# Shaping a nanobody to fit Bgt_avrF2_1

A tyrosine on a helix of Bgt_avrF2_1, a protein from the powdery mildew fungus Blumeria graminis, marks the site studied here. The site also takes in neighboring strands and a histidine-bearing loop. The binder is a nanobody (VHH) of 115 residues.

Target sequence: MKIFSVVSLTAILSHLTPSIEAVSSNYKCDRLVLGGDIIDRQIEKTFPIYQGNVHPGYEPHHVFSTVNFFVYYNFGKGTILFSKKTLFPTNLSRVYQVQFAVEFSVQKKPLSVKVKFNENEYTCEPTTEEADVHQGMT

Starting nanobody: QVQLQESGGGLVQAGGSLRLSCAASGSTFSDARVTWYRQAPGKQREWVATMYEGYPPSYASSVEGRFTLSRDNAKNTVYLQMNSLKPEDTAVYYCNLRTLFDEYWGQGTQVTVSS

Residues are numbered sequentially along each chain, without an antibody numbering scheme. All structures here are computer models, and all effects on binding are predicted from those models rather than measured. Mutations are always in the nanobody, and each design is compared with the parent sequence, the best one so far.

## Design 1: T99V/L100E

In CDR3, T99 grazes target T66, while L100 lies against target A101, E103 and K114 and hydrogen-bonds through its backbone to target N68. Predicted affinity falls sharply, and no reliable complex emerges. A glutamate beside target E103 may bring repulsion where leucine offered a nonpolar surface, though T99V could also contribute.

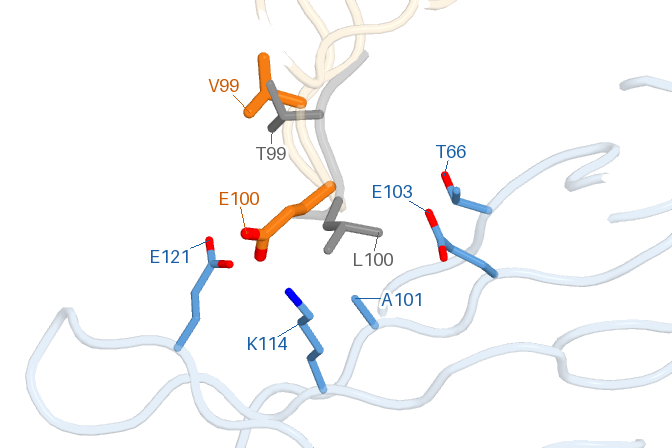
T99V/L100E, overlaid on the parent's pose near target T66, A101, E103 and K114, with old side chains gray, new ones orange and target residues blue. Throughout, dashed lines are the polar contacts of just the one model drawn; the text counts only contacts that most of the models share.

## Design 2: F29V/L100P

F29 in CDR1 has no lasting contact with the target, whereas L100 uses both its side chain and its backbone. The predicted effect is negative, and the nanobody's placement becomes uncertain. Proline restricts the backbone and lacks an amide hydrogen, so it may disturb CDR3. Shrinking F29 could separately unsettle CDR1.

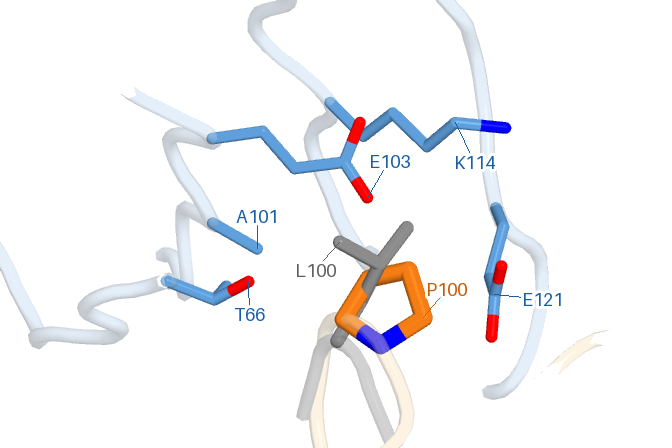
L100P near target T66, A101, E103 and K114.

## Design 3: R33F/Y59R

R33 in CDR1 hydrogen-bonds to the backbone of target V63 and F64, and Y59 in CDR2 brushes target H55. Predicted binding is essentially unchanged. F33 rests along target V63, F64, S65 and T66, while R59 makes no persistent contact. Ring packing may compensate for the lost hydrogen bonds, but the parent sequence is kept.

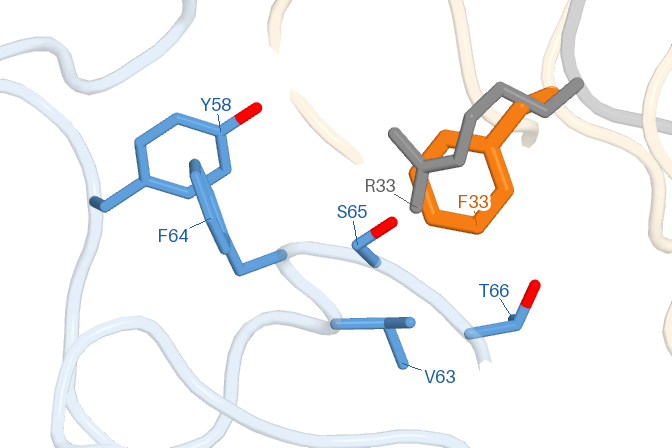
R33F beside target V63, F64, S65 and T66.

## Design 4: R33S

Here R33, with its bonds to the target backbone, is replaced by serine alone. The mutation is predicted to impair binding, and the model finds no dependable pose. Serine is probably too short to supply either arginine's hydrogen bonds or phenylalanine's packing.

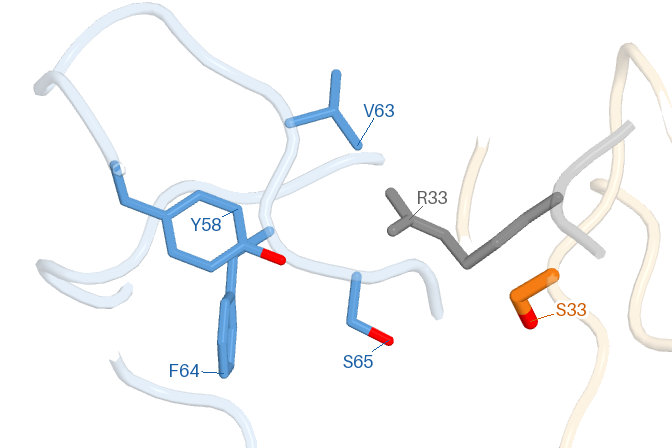
R33S near target Y58, V63, F64 and S65.

## Design 5: S58W/Y59L

In CDR2, S58 sits against target H55, which Y59 only skims. Predicted affinity rises substantially. W58 spreads across target H55, G57, Y58 and H62, while L59 remains at the margin of H55. The broad indole ring plausibly suits this loop of aromatic side chains and glycine, although the gain belongs to the pair. S58W/Y59L becomes the parent sequence.

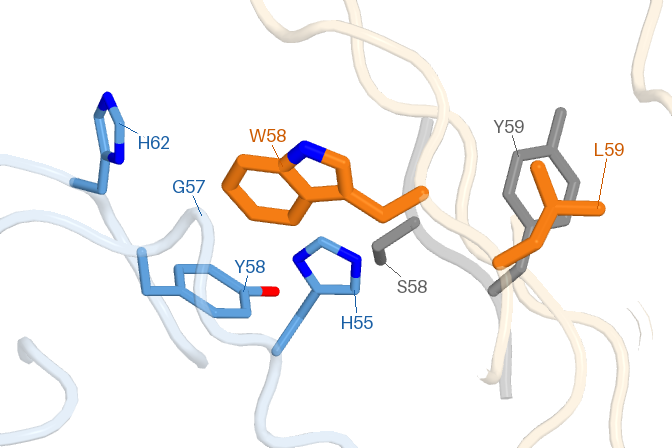
S58W/Y59L at the target loop containing H55, G57, Y58 and H62.

## Design 6: R98Y/F101R

In CDR3, R98 hydrogen-bonds to the target's helical tyrosine, Y50, and to target T66. F101 nestles among target Q99, F100, A101, K114, K116 and E121, with a backbone bond to target N68. Predicted binding is greatly reduced, with no trustworthy pose. Tyrosine may be too rigid to reproduce arginine's bonds, and R101 would bring positive charge near the target's lysines.

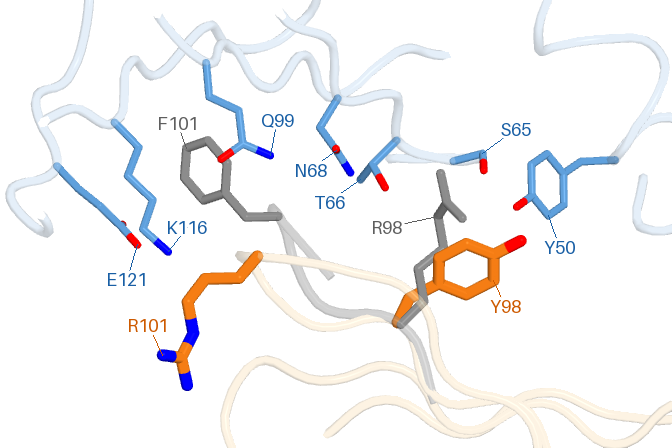
R98Y/F101R, overlaid on the parent's pose near target Y50, T66, Q99, K116 and E121.

## Design 7: Y52K/E103Y

Y52 in CDR2 has only a glancing contact with target E103 in this parent. The nanobody's own E103, in CDR3, hydrogen-bonds to target Y50. The predicted effect is strongly negative, and the complex cannot be modelled with confidence. Losing the ring at 52 or adding one at 103 might disturb the fit, but the modest original contacts do not explain so large a drop.

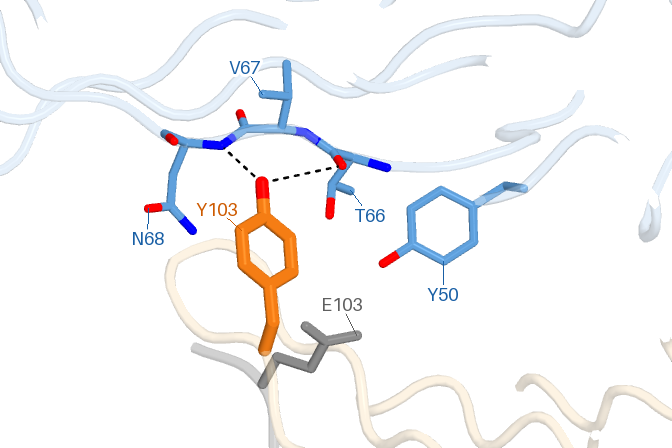
Nanobody E103Y near target Y50, T66, V67 and N68.

## Design 8: W58N/R98Q

W58 covers the target's H55 loop, and R98 bridges target Y50 and T66. Predicted affinity falls steeply. N58 touches and hydrogen-bonds to H55 but leaves the rest of the loop, and Q98 bonds to Y50 but not T66. Nanobody L100 also loses target A101. The smaller amides apparently preserve too little of these patches.

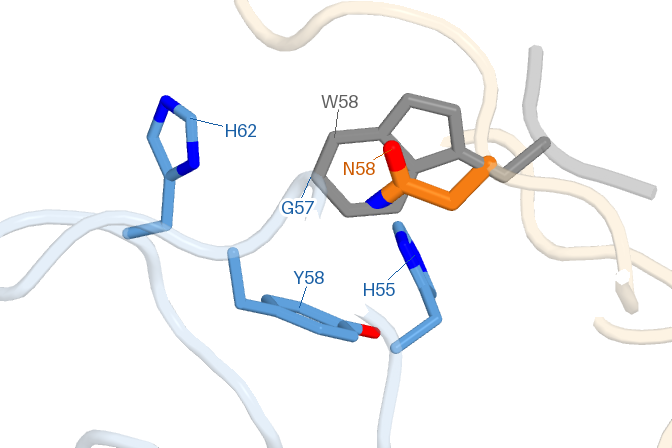
W58N beside target H55, G57, Y58 and H62.

## Design 9: W58S/L100P

This design returns the loop-covering W58 to serine and puts proline in place of L100, which lies on target A101, E103 and K114. Together they are predicted to impair binding severely, and no convincing pose remains. The likely cost is lost packing in CDR2 combined with a constrained CDR3, in unknown proportions.

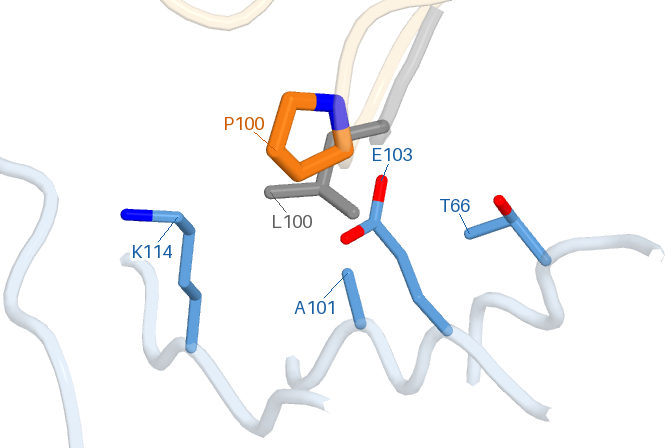
L100P near target T66, A101, E103 and K114.

## Design 10: L100F/E103P

L100 rests on the target's strands, and nanobody E103 hydrogen-bonds to target Y50. Predicted binding is much reduced. F100 keeps leucine's partners and adds target S112 and V113, but P103 makes no steady contact. Nanobody Y55 loses its bond to the backbone of target V63, and R98 no longer lies against target Y50. Proline may distort CDR3, outweighing any added packing.

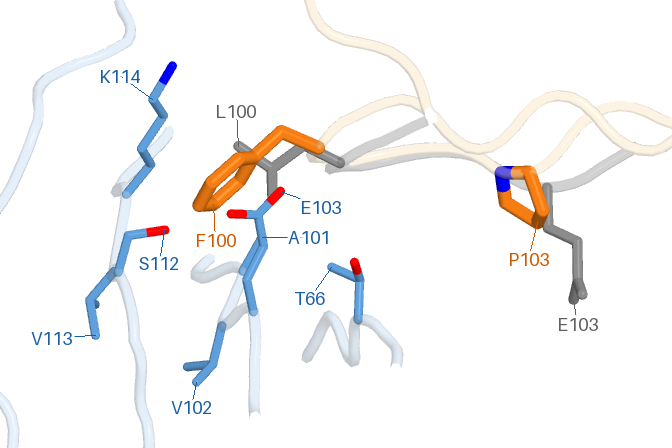
L100F/E103P, with target A101, E103, S112, V113 and K114.

## Design 11: L59S

L59 makes only fleeting contact with target H55. Replacing it with serine has a large negative predicted effect. S59 loses that contact, and the interface shifts: framework Y37 lets go of target N53, and R33 trades a backbone bond to target V63 for one to F64. Nanobody P56 now meets target H55, and the F101 backbone bonds to target Q99. A larger side chain at 59 may help hold CDR2 in position, which would fit the tolerance of tyrosine and arginine in earlier designs.

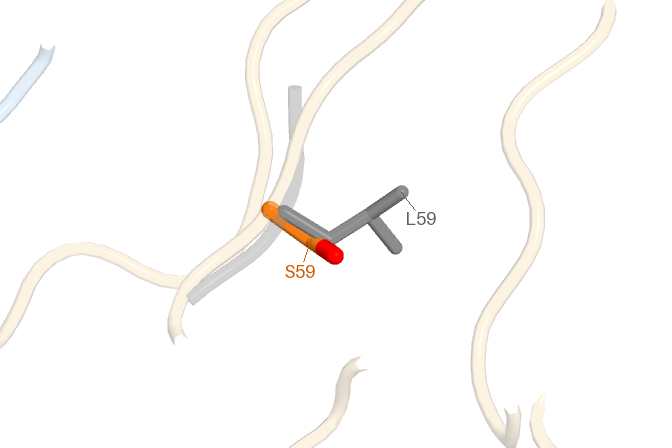
L59S, with the parent overlaid on the new pose and no target residue close enough to draw.

## Design 12: Y52H/F101Q

Y52 lightly touches target E103, while F101 fills the patch running from target Q99 to K116 and E121. Predicted affinity drops a long way, and the binding pose is unresolved. Glutamine probably cannot replace a phenyl ring against the nonpolar parts of these residues, although histidine at 52 may share the blame.

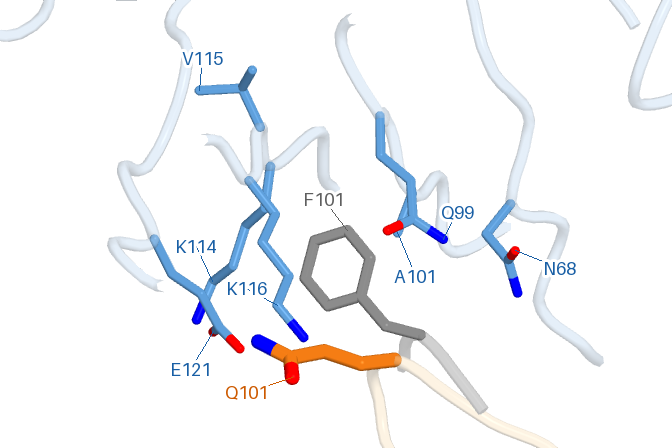
F101Q, overlaid on the parent's pose near target Q99, A101, K114, K116 and E121.

## Design 13: R98K

R98 leans on target Y50 and hydrogen-bonds to both Y50 and T66, including the T66 backbone. With lysine here, predicted binding is improved. K98 retains the Y50 contacts and the backbone bond, and packs against T66 in place of the other bond to it. Nanobody L100 now reaches T66 too. A slimmer cation may fit more snugly while offering reach and charge that glutamine lacks. R98K joins the parent sequence.

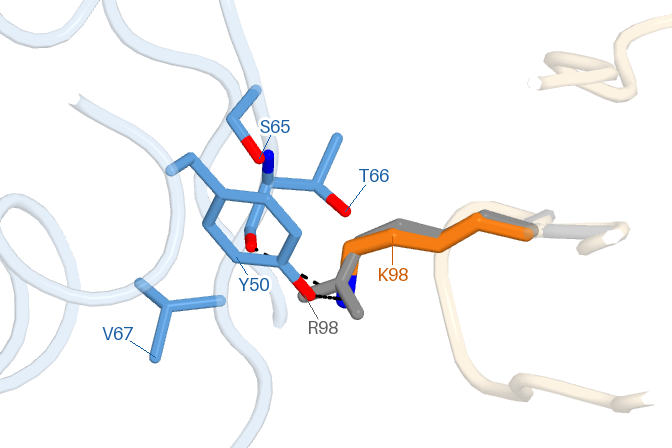
R98K among target Y50, S65, T66 and V67.

## Design 14: L100F

L100 now contacts target T66, A101, E103 and K114, and this time phenylalanine is introduced alone. The predicted effect is about neutral. F100 gains target S112 and V113 but gives up T66, and K98 stops packing against target Y50. These changes seem to cancel, so leucine stays. The result points toward E103P as the problem in design 10, although that parent still had R98.

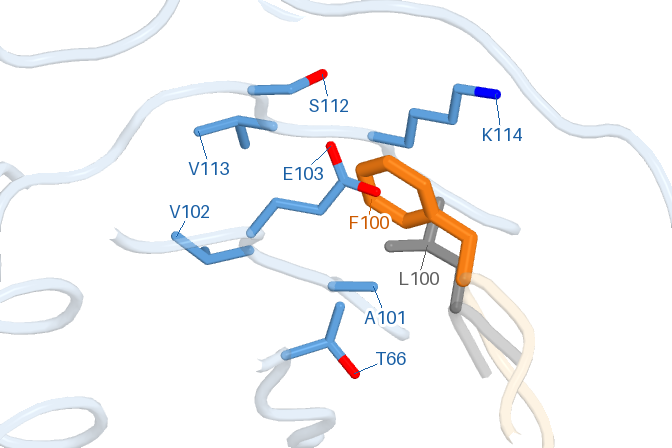
L100F with target T66, A101, E103, S112, V113 and K114.

## Design 15: Y55Q/T99R

Y55 in CDR2 lies against target H62 and hydrogen-bonds to the backbone of target V63, while T99 grazes target T66. Predicted affinity rises. Q55 keeps both of tyrosine's interactions, and R99 remains peripheral. The backbone bond to target N68 passes from nanobody F101 to L100, and R33 loses a bond to target Y58. These contacts do not clearly explain the gain or assign it to either mutation. Both enter the parent sequence.

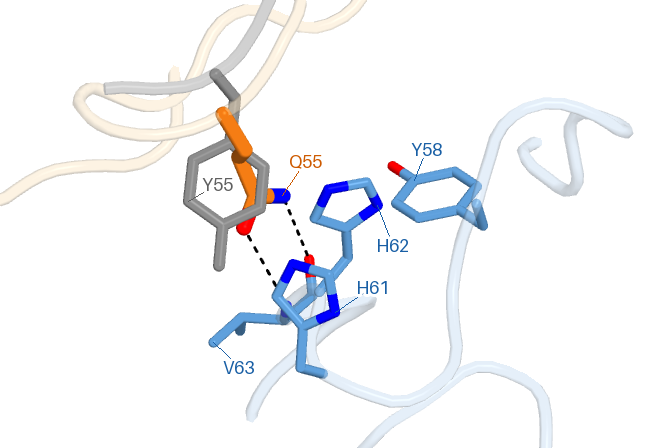
Y55Q beside target Y58, H61, H62 and V63.

## Design 16: Q55R/F101L

Q55 contacts target H62 and the V63 backbone, and F101 sits in its patch on the strands, which here includes target V115. The pair is predicted to impair binding heavily, leaving no credible pose. Leucine is nonpolar but may lack the flat surface this patch favors. Arginine could also fit poorly beside H62.

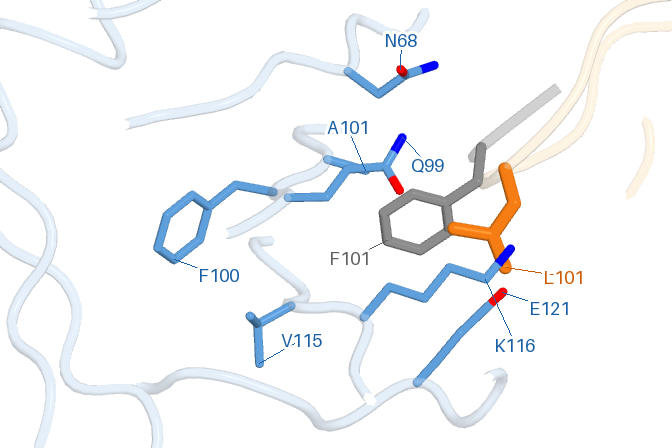
F101L, overlaid on the parent's pose near target Q99, F100, A101, V115 and K116.

## Design 17: E103M

In this parent, nanobody E103 only brushes target Y50. With methionine, predicted binding is effectively unchanged. M103 touches Y50 just as lightly, and nanobody L100 loses contact with target E103. The nanobody's carboxylate appears dispensable here, so the earlier losses with tyrosine and proline may reflect shape or the accompanying mutations. The parent sequence is retained.

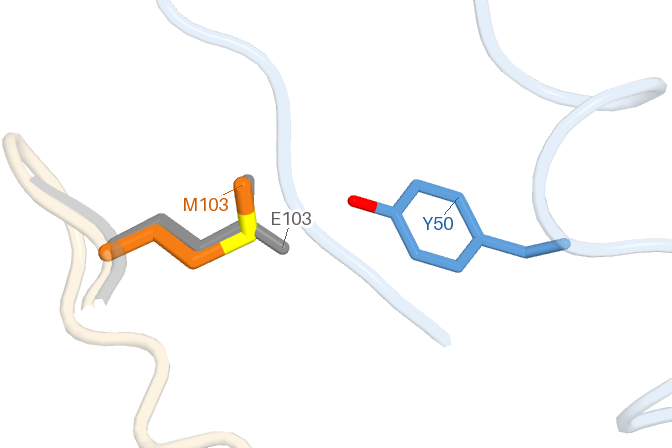
Nanobody E103M beside target Y50.

## Design 18: Q55W

Tryptophan replaces Q55, which packs against target H62 and bonds to the backbone of target V63. Predicted affinity falls. W55 contacts target Y58, H62 and V63 but lacks the backbone bond, and nanobody Y52 loses its bond to target E103. Nanobody K98 gains packing on target T66, and nanobody E103 bonds to target Y50. The extra surface seems not to repay the loss of a bond that both tyrosine and glutamine provide.

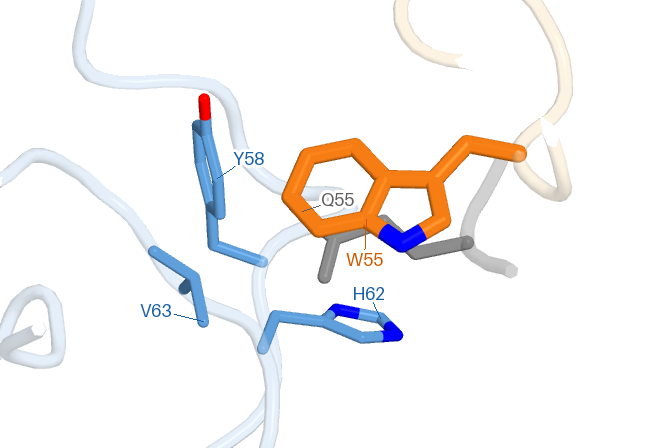
Q55W beside target Y58, H62 and V63.

## The resulting nanobody

Design 15 is the best overall, carrying Y55Q/S58W/Y59L/R98K/T99R. Its predicted binding is much improved over the start, and its interface is modelled with confidence.

Final sequence: QVQLQESGGGLVQAGGSLRLSCAASGSTFSDARVTWYRQAPGKQREWVATMYEGQPPWLASSVEGRFTLSRDNAKNTVYLQMNSLKPEDTAVYYCNLKRLFDEYWGQGTQVTVSS

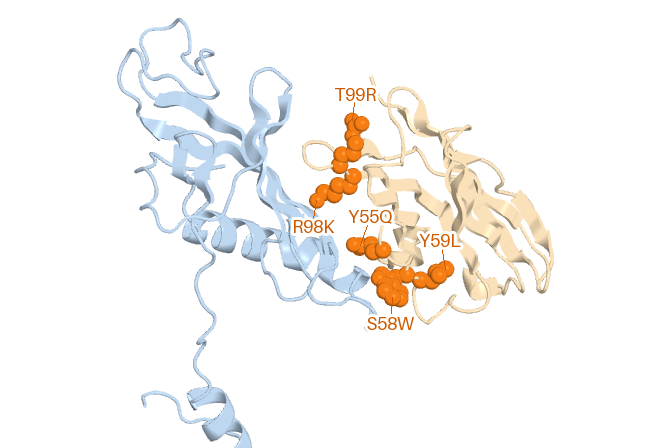
The final complex, with the target pale blue, the nanobody pale orange and the mutated side chains shown as orange spheres.

## What this target wants from a binder

On the target's strands, the predictions favor a nonpolar CDR3 surface. Leucine or phenylalanine serves at nanobody position 100, against target A101, E103 and K114. Phenylalanine at 101 covers the adjoining patch, and every replacement accompanies a large predicted loss, though none is tested alone. Between target Y50 and T66, position 98 favors a long, positively charged hydrogen-bond donor, with lysine ahead of arginine.

At the target's H55 loop, the favored combination is tryptophan at nanobody position 58 and leucine at 59. Position 55 appears to need a side chain that bonds to the backbone of target V63, such as glutamine. The final model also retains nanobody Y52 against target V63 and E103, and framework Y37 and W47 against target N53.

The predictions argue against serine at nanobody positions 33 or 59 and tryptophan at 55. From paired mutations, they also caution against small residues at 58, glutamate at 100 and proline at 100 or 103. Added bulk is favored only where it preserves the interactions around it.